Q: What kind of surface does this 65-residue minibinder cover on its target, a YbaK/aminoacyl-tRNA synthetase-associated domain-containing protein from Pseudomonadota?

The target sequence is: MPKQDHDLFARLDDLGIAHETIEHPAVFTVEESQKLRGRLTGAHIKNLFLRDRKKRLFLCSVLEDREVDLKALRKRLGAKDSLSFGSPETLMEVLGVLPGSVTPLAVINDTDRQVTVVLDEGIFAQPVVNCHPLRNTATTTVAVGDLLRFLEAEGYQPERIDFGQALFPDS

The starting binder is: RLSEGEIRRLIAEIRRLGELLRRSDPGSPAYKAYMRQLLFIHSRADDNGVKRLTRFAQRVFEEWV

Modelled complex:
């Protein structure tokens, strides 16, 4: 059985990570997220669950207004062939969340550490970051440094990439 | 290879899938089927090097994560 939000909160508490959660109607789109954004400060992110042709898995958290060129990202990550989105079935098997609820906090369910975690450097320009707590009916706010502490405690060394640089050409 | 007419049809299909996702319960069989169709179009567009279609499908898919 995948971990639920209360398991996540217990883990954050065990790590001494301050967190605050608000409840809201389900958020599925960037537009809906932008309405919620007017109620919260800090970094607002979108999360891409990706795979390459060799079935390596990537969870990329980027500022929500980034345009992410998957071909450029593939080259930066050293992935072979194309990157594509992982299936909903793989998402549930590995991260224990439904589409619409993807979050960097979902690595709590990746007990085999199958996922490479990638973070937009731009997130760390804000004091806090807003993430779904394993469901899309709530948003949890943590300090950006504490997100990194959580990921490191779960056994990940995130790749930090500046998605605002020429990685995503406008030509 | 994708003709301009095929690209336009796929853009319309991506829009239709986005509307269907908006009205569907997450985790339902229908929602999963629509997501799979969107992923298929994205993969096909990427394989054919059709950047306009690839970017559009990705933008719609990102609205549902």
């Amino acid at each position: 059985m995948p971990k639920q939000d209360h398991d996540l909160f217990a883990r954050l508490d065990d790590l001494g990570i301050a967190h605050e959660t608000i409840e809201h109607p389900a958020v599925f789109t960037v537009e809906e997220s932008q309405k919620l954004r007017g109620r919260l400060t800090g970094a607002h992110i979108k999360n891409l669950f990706l795979r390459d042709r060799k079935k390596r898995l990537f969870l990329c958290s980027v500022l929500e207004d980034r345009e992410v060129d998957l071909k450029a990202l593939r080259k930066r990550l050293g992935a072979k062939d194309s990157l594509s989105f992982g299936s909903p079935e793989t998402l549930m098997e590995v991260l224990g969340v439904l589409p619409g609820s993807v979050t960097p906090l979902a690595v709590i369910n990746d007990t085999d550490r199958q996922v490479t975690v990638v973070l937009d450097e731009g997130i760390f320009a804000q004091p806090v970051v807003n993430c779904h707590p394993l469901r899309n009916t709530a948003t949890t706010t943590v300090a950006v440094g504490d997100l990194l502490r959580f990921l490191e405690a779960e056994g990940y060394q995130p790749e930090r990439i500046d998605f605002g640089q020429a990685l995503f050409p406008d030509s | 290879r994708l003709s301009e007419g095929e690209i336009r049809r796929l853009i319309a299909e991506i829009r239709r899938l986005g509307e269907l996702l908006r009205r569907s319960d997450p985790g339902s069989p229908a929602y999963k089927a629509y997501m799979r169709q969107l992923l298929f179009i994205h993969s096909r567009a990427d394989d054919n090097g059709v950047k306009r279609l690839t970017r559009f499908a990705q933008r719609v898919f990102e609205e549902w994560v």

A: It covers a patch of strands, loops and helices where hydrophobic side chains lie among charged ones. All the structures and outcomes here come from computation, and none has been checked by experiment. Each mutant is compared with the template, meaning the best design so far.

Q: What does the binder mutation E62Y do?

A: Glu62, in the binder's third helix, lies against the target's Lys46 and forms a salt bridge with it. The mutant is a poorer predicted binder. It has no reliable placement on the target, so its contacts are unknown, but losing the negative charge beside the lysine is a likely cause.

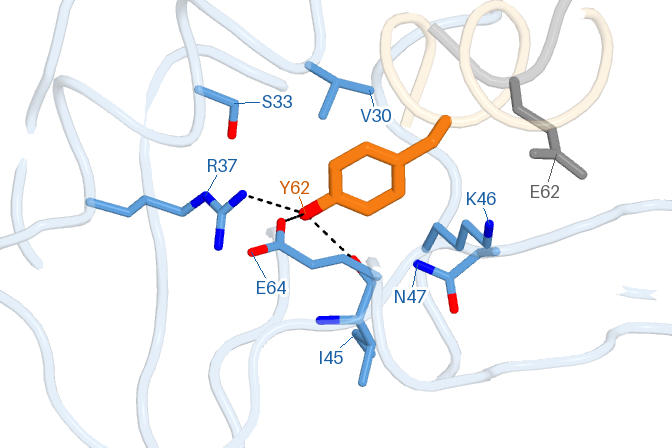
E62Y, with the old side chain in gray, the new one in orange, and target residues including Lys46 and Asn47 in blue. These views use one predicted model apiece and draw its polar contacts as dashes; only those that persist from model to model count as bonds in the text.

Q: How about P26R together with H42I?

A: Pro26, in a binder loop, touches the target's Phe28, while His42, in the second helix, rests on the target's Phe85. The pair is computed to be unfavorable, and the binding geometry becomes uncertain. Losing either the rigid proline or the histidine ring could be responsible.

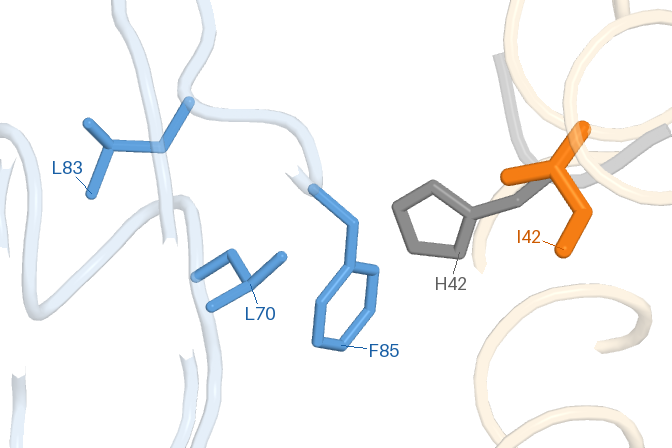
H42I, overlaid on the template's pose, near target Leu70, Leu83 and Phe85.

Q: What if the charge at position 62 is reversed, with E62K?

A: This replaces the glutamate paired with target Lys46, and the modelled interaction gets weaker. No dependable complex emerges, though a lysine facing another lysine would plausibly turn attraction into repulsion.

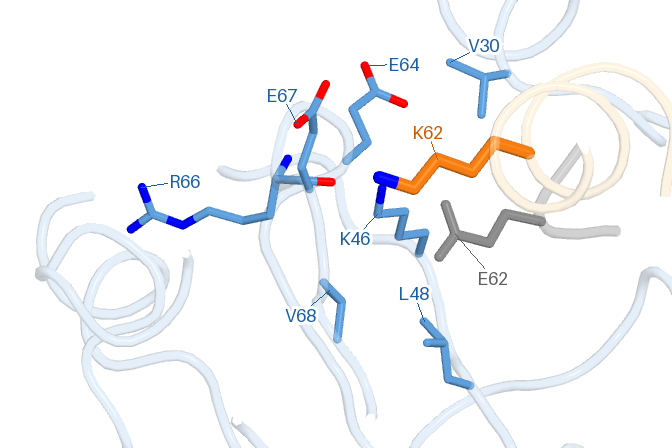
E62K, overlaid on the template's pose, near target Lys46, Leu48 and Val68.

Q: And W64T, near the binder's C-terminus?

A: Trp64 makes backbone-to-backbone hydrogen bonds with the target's Phe28 and Gly100. The threonine version is expected to be a weaker binder, and its position on the target is unclear. Threonine has the same backbone groups, so the large indole ring may help seat this stretch against the target's loops.

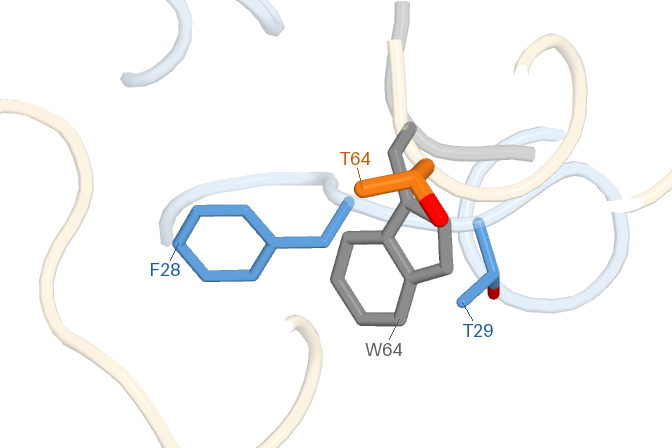
W64T beside target Phe28 and Thr29.

Q: What happens with G27I?

A: Gly27, in a binder loop, only grazes the target's Leu98. Isoleucine here is computed to be unfavorable. Its contacts cannot be assigned, but a bulky, branched residue may crowd the site or disallow a backbone shape that glycine permits.

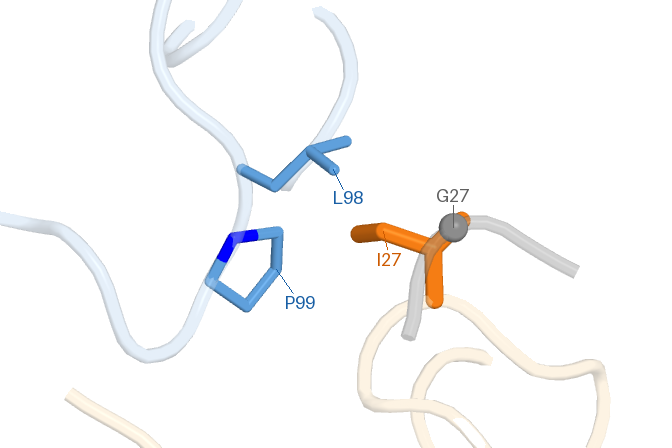
G27I, overlaid on the template's pose, near target Leu98 and Pro99.

Q: How do F61P and E62D fare together?

A: In the third helix, Phe61 sits against target Phe85, and Glu62 pairs with target Lys46. This mutant is a poorer predicted binder, without a well-defined complex. Proline removes an aromatic ring and tends to break helices, while aspartate keeps the charge but shortens its reach. Either could matter.

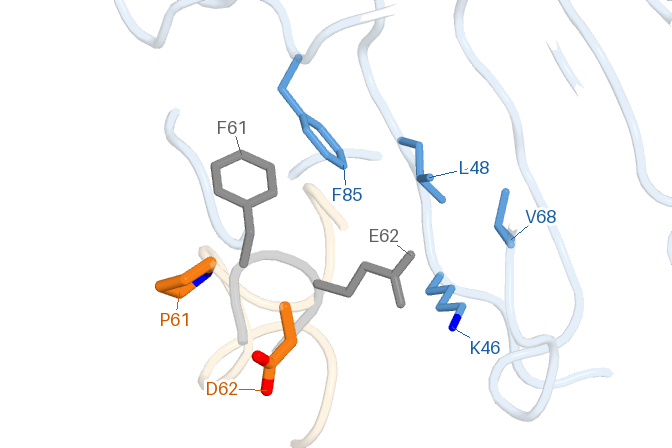
F61P and E62D with target Lys46, Leu48, Val68 and Phe85.

Q: What about a hydrophobic residue there, E62I?

A: The original glutamate is the salt-bridge partner of target Lys46. With isoleucine, the modelled interaction weakens and no trustworthy arrangement appears. Aromatic, positive and aliphatic replacements have now each fallen short, which suggests that the carboxylate is what this position needs.

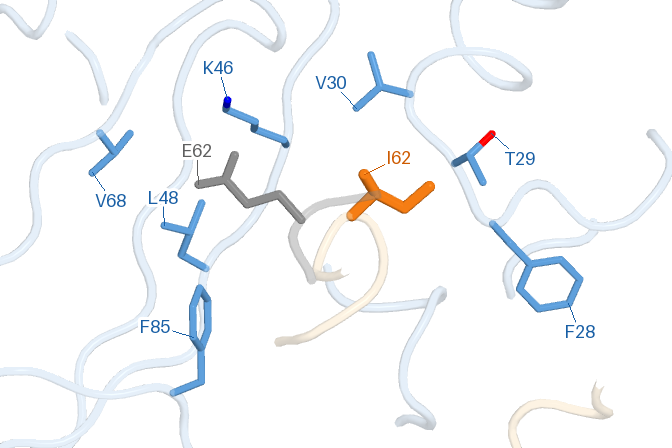
E62I, overlaid on the template's pose, near target Lys46, Leu48 and Phe85.

Q: And R36Y combined with E62Q?

A: Arg36, in the second helix, forms a salt bridge with target Glu89, as Glu62 does with target Lys46. The combination is expected to be a weaker binder, and how it docks is unresolved. Both replacements are neutral, so lost charge pairing is a reasonable explanation, though their shares cannot be separated.

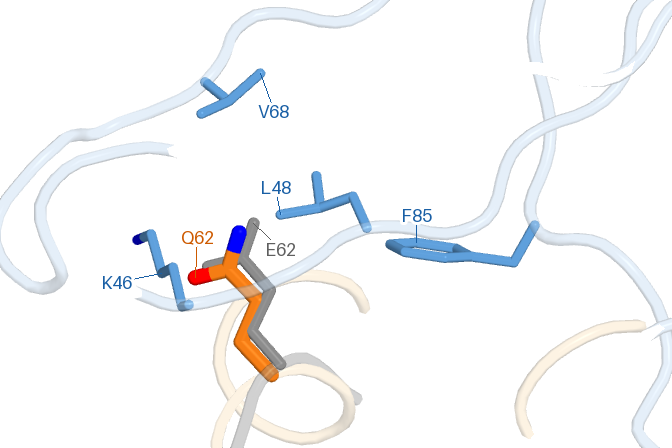
E62Q, overlaid on the template's pose, near target Lys46, Leu48 and Val68.

Q: What comes of K51D with V65A?

A: Lys51, in the third helix, has no lasting contact with the target, and the terminal Val65 just brushes the target's Phe28, Asn47, Gly100 and Val102. This mutant is a better predicted binder and becomes the template.

Asp51 forms a salt bridge with target Lys71, while Ala65 lightly touches target Gly100 and Val102. Elsewhere, binder Asp46 trades its bridge to Lys71 for a hydrogen bond to target Ser82, binder His42 meets target Ser84, and binder Arg55 pairs with target Asp69. Swapping a positive charge for a negative one near Lys71 plausibly helps, but neither mutation is seen alone.

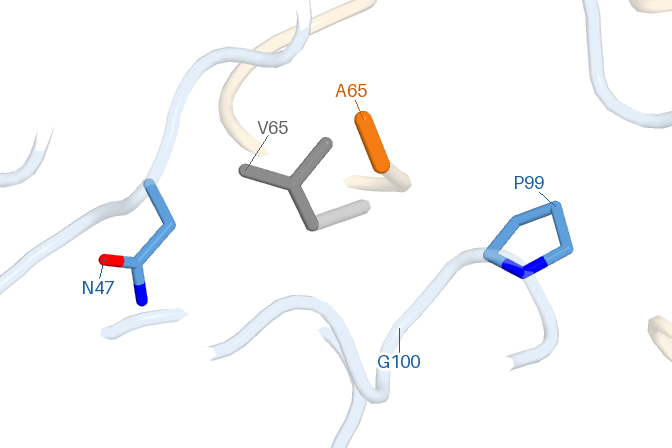
V65A with target Asn47, Pro99 and Gly100.

Q: On that template, what do M35I and E62Y do?

A: Met35, in the second helix, leans on target Pro88, and Glu62 still pairs with target Lys46. The modelled interaction gets much weaker, leaving no credible placement. E62Y is already unfavorable alone in the starting binder, so it probably contributes. The effect of Ile35 remains unknown.

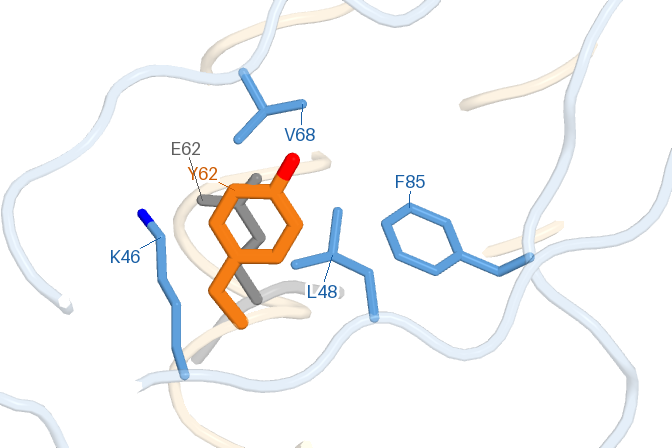
E62Y with target Lys46, Leu48, Val68 and Phe85.

Q: How about Q58Y plus E63K?

A: Both are in the third helix. Gln58 hydrogen-bonds to the backbone of target Val68 and nestles against target Leu70 and Phe85, whereas Glu63 only skims target Phe28 and Thr29. The pair is computed to be strongly unfavorable. The new contacts are uncertain, but tyrosine may be too large to fit the space and preserve that hydrogen bond. The charge reversal could also play a part.

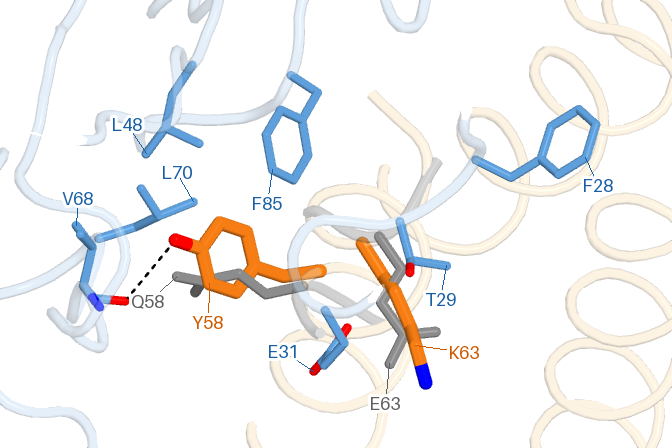
Q58Y and E63K with target Phe28, Thr29, Val68, Leu70 and Phe85.

Q: What about R36K with Q58E?

A: Arg36 pairs with target Glu89, and Gln58 bonds to the backbone of target Val68. The result is a far poorer predicted binder with no settled orientation. Glutamate lacks glutamine's hydrogen-bond donor and would bring a charge beside hydrophobic residues, while lysine has less reach than arginine. Either or both might explain the loss.

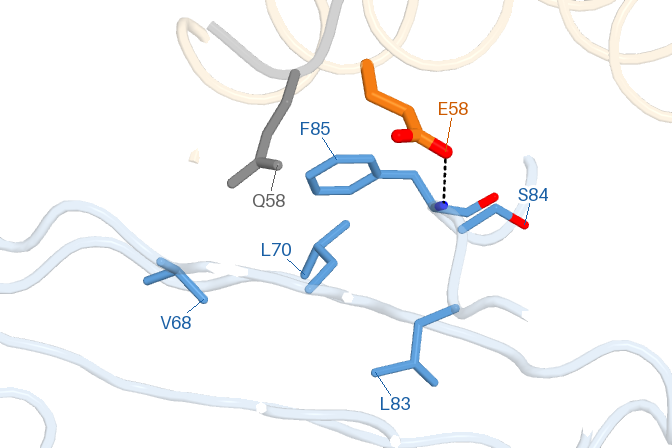
Q58E with target Val68, Leu70 and Phe85.

Q: And R36K with D51E?

A: Arg36 and Asp51 make salt bridges to the target's Glu89 and Lys71, respectively. Although both charges are preserved, this mutant is expected to be a much weaker binder, and its contacts cannot be read reliably. Side-chain length and shape seem to matter at one or both sites. R36K appears in both this mutant and the previous one, which makes it a suspect without isolating it.

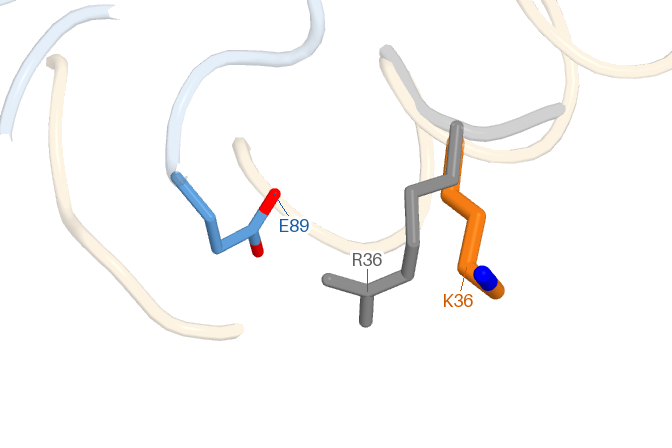
R36K, overlaid on the template's pose, near target Glu89.

Q: What does D47W do?

A: Asp47, in the second helix, forms a salt bridge with Arg53 in a target loop. Tryptophan is computed to be highly unfavorable, and the complex is left ill-defined. The mutation probably costs the charge pair while forcing a large ring into a polar spot.

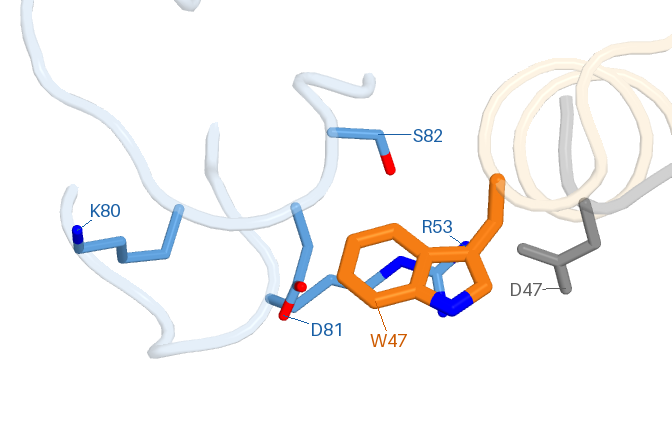
D47W, overlaid on the template's pose, near target Arg53 and Ser82.

Q: How does D51S with F61Q turn out?

A: Asp51 pairs with target Lys71, and Phe61 rests against target Phe85. The modelled interaction becomes far weaker, with no clear docking arrangement. Serine cannot supply the charge and glutamine cannot supply the aromatic surface, so both losses may count.

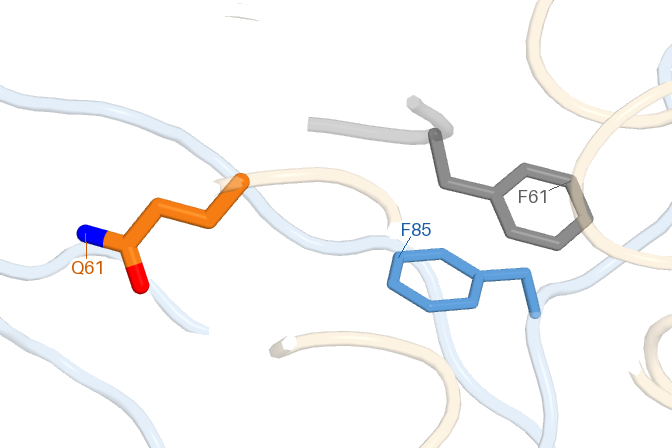
F61Q, overlaid on the template's pose, near target Phe85.

Q: What about F56L?

A: Phe56 is in the third helix and makes no consistent contact with the target. The mutant is expected to be a stronger binder, so Leu56 joins the template. Leucine has no steady target partner either, and the salt bridge between binder Arg55 and target Asp69 disappears. The contacts do not explain the gain, though a change in the binder's own packing is possible.

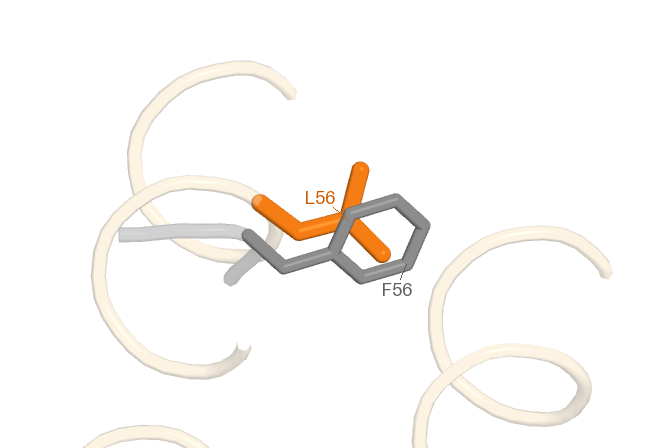
F56L, with no target residue close enough to be drawn.

Q: And Y31F?

A: Tyr31, in the second helix, lies against target Pro99. This mutant is a far better predicted binder and becomes the template. Phe31 keeps the contact with Pro99, and only the hydroxyl is gone. A wholly nonpolar ring may suit this spot because it avoids shielding a polar group from water, but the contacts alone do not account for so large a gain.

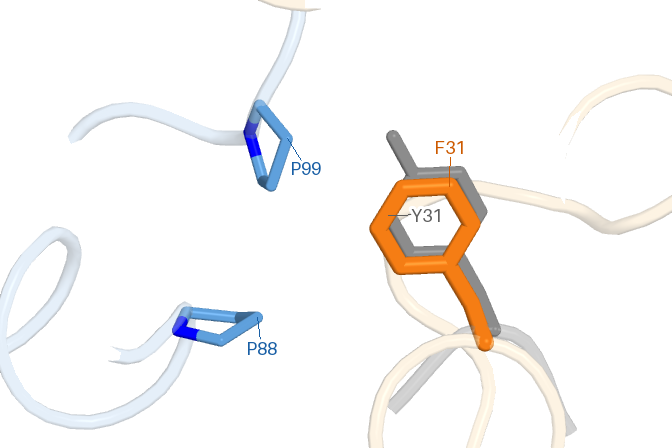
Y31F with target Pro88 and Pro99.

Q: Which design is best overall?

A: The one carrying Y31F, K51D, F56L and V65A. It is expected to be a much stronger binder than the start, and its interface is modelled with confidence.

Its sequence is: RLSEGEIRRLIAEIRRLGELLRRSDPGSPAFKAYMRQLLFIHSRADDNGVDRLTRLAQRVFEEWA

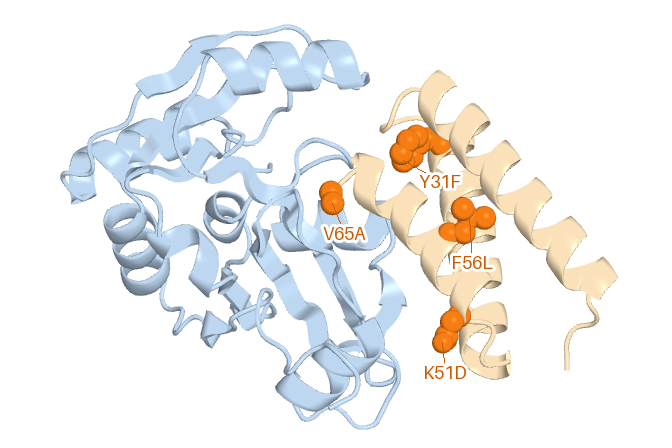
The whole final complex, with the target in pale blue, the binder in pale orange, and side chains that differ from the start as orange spheres.

Q: So what does this target want from a binder?

A: The predictions favor nonpolar side chains over the target's phenylalanines and prolines. Binder Leu39 and Phe61 cover target Phe85, Met35 meets target Pro88, Phe31 meets target Pro99, and Trp64 lies against target Phe28 and Pro99. Hydrogen bonds run from binder Gln58 to the target's Val68 backbone, from the Trp64 backbone to target Gly100, and from Asp46 to target Ser82.

They also favor complementary charges: binder Glu62, Asp47 and Asp51 opposite target Lys46, Arg53 and Lys71, and binder Arg36 opposite target Glu89. Leucine is preferred to phenylalanine at binder position 56, and the small Ala65 fits against target Asn47.

Single mutations argue most directly against removing the acids at binder positions 47 and 62, shrinking Trp64, putting bulk at Gly27 or restoring the hydroxyl at position 31. Paired mutations suggest caution at Arg36, Asp51, Gln58 and Phe61, and show that preserving charge is not always enough to preserve predicted binding.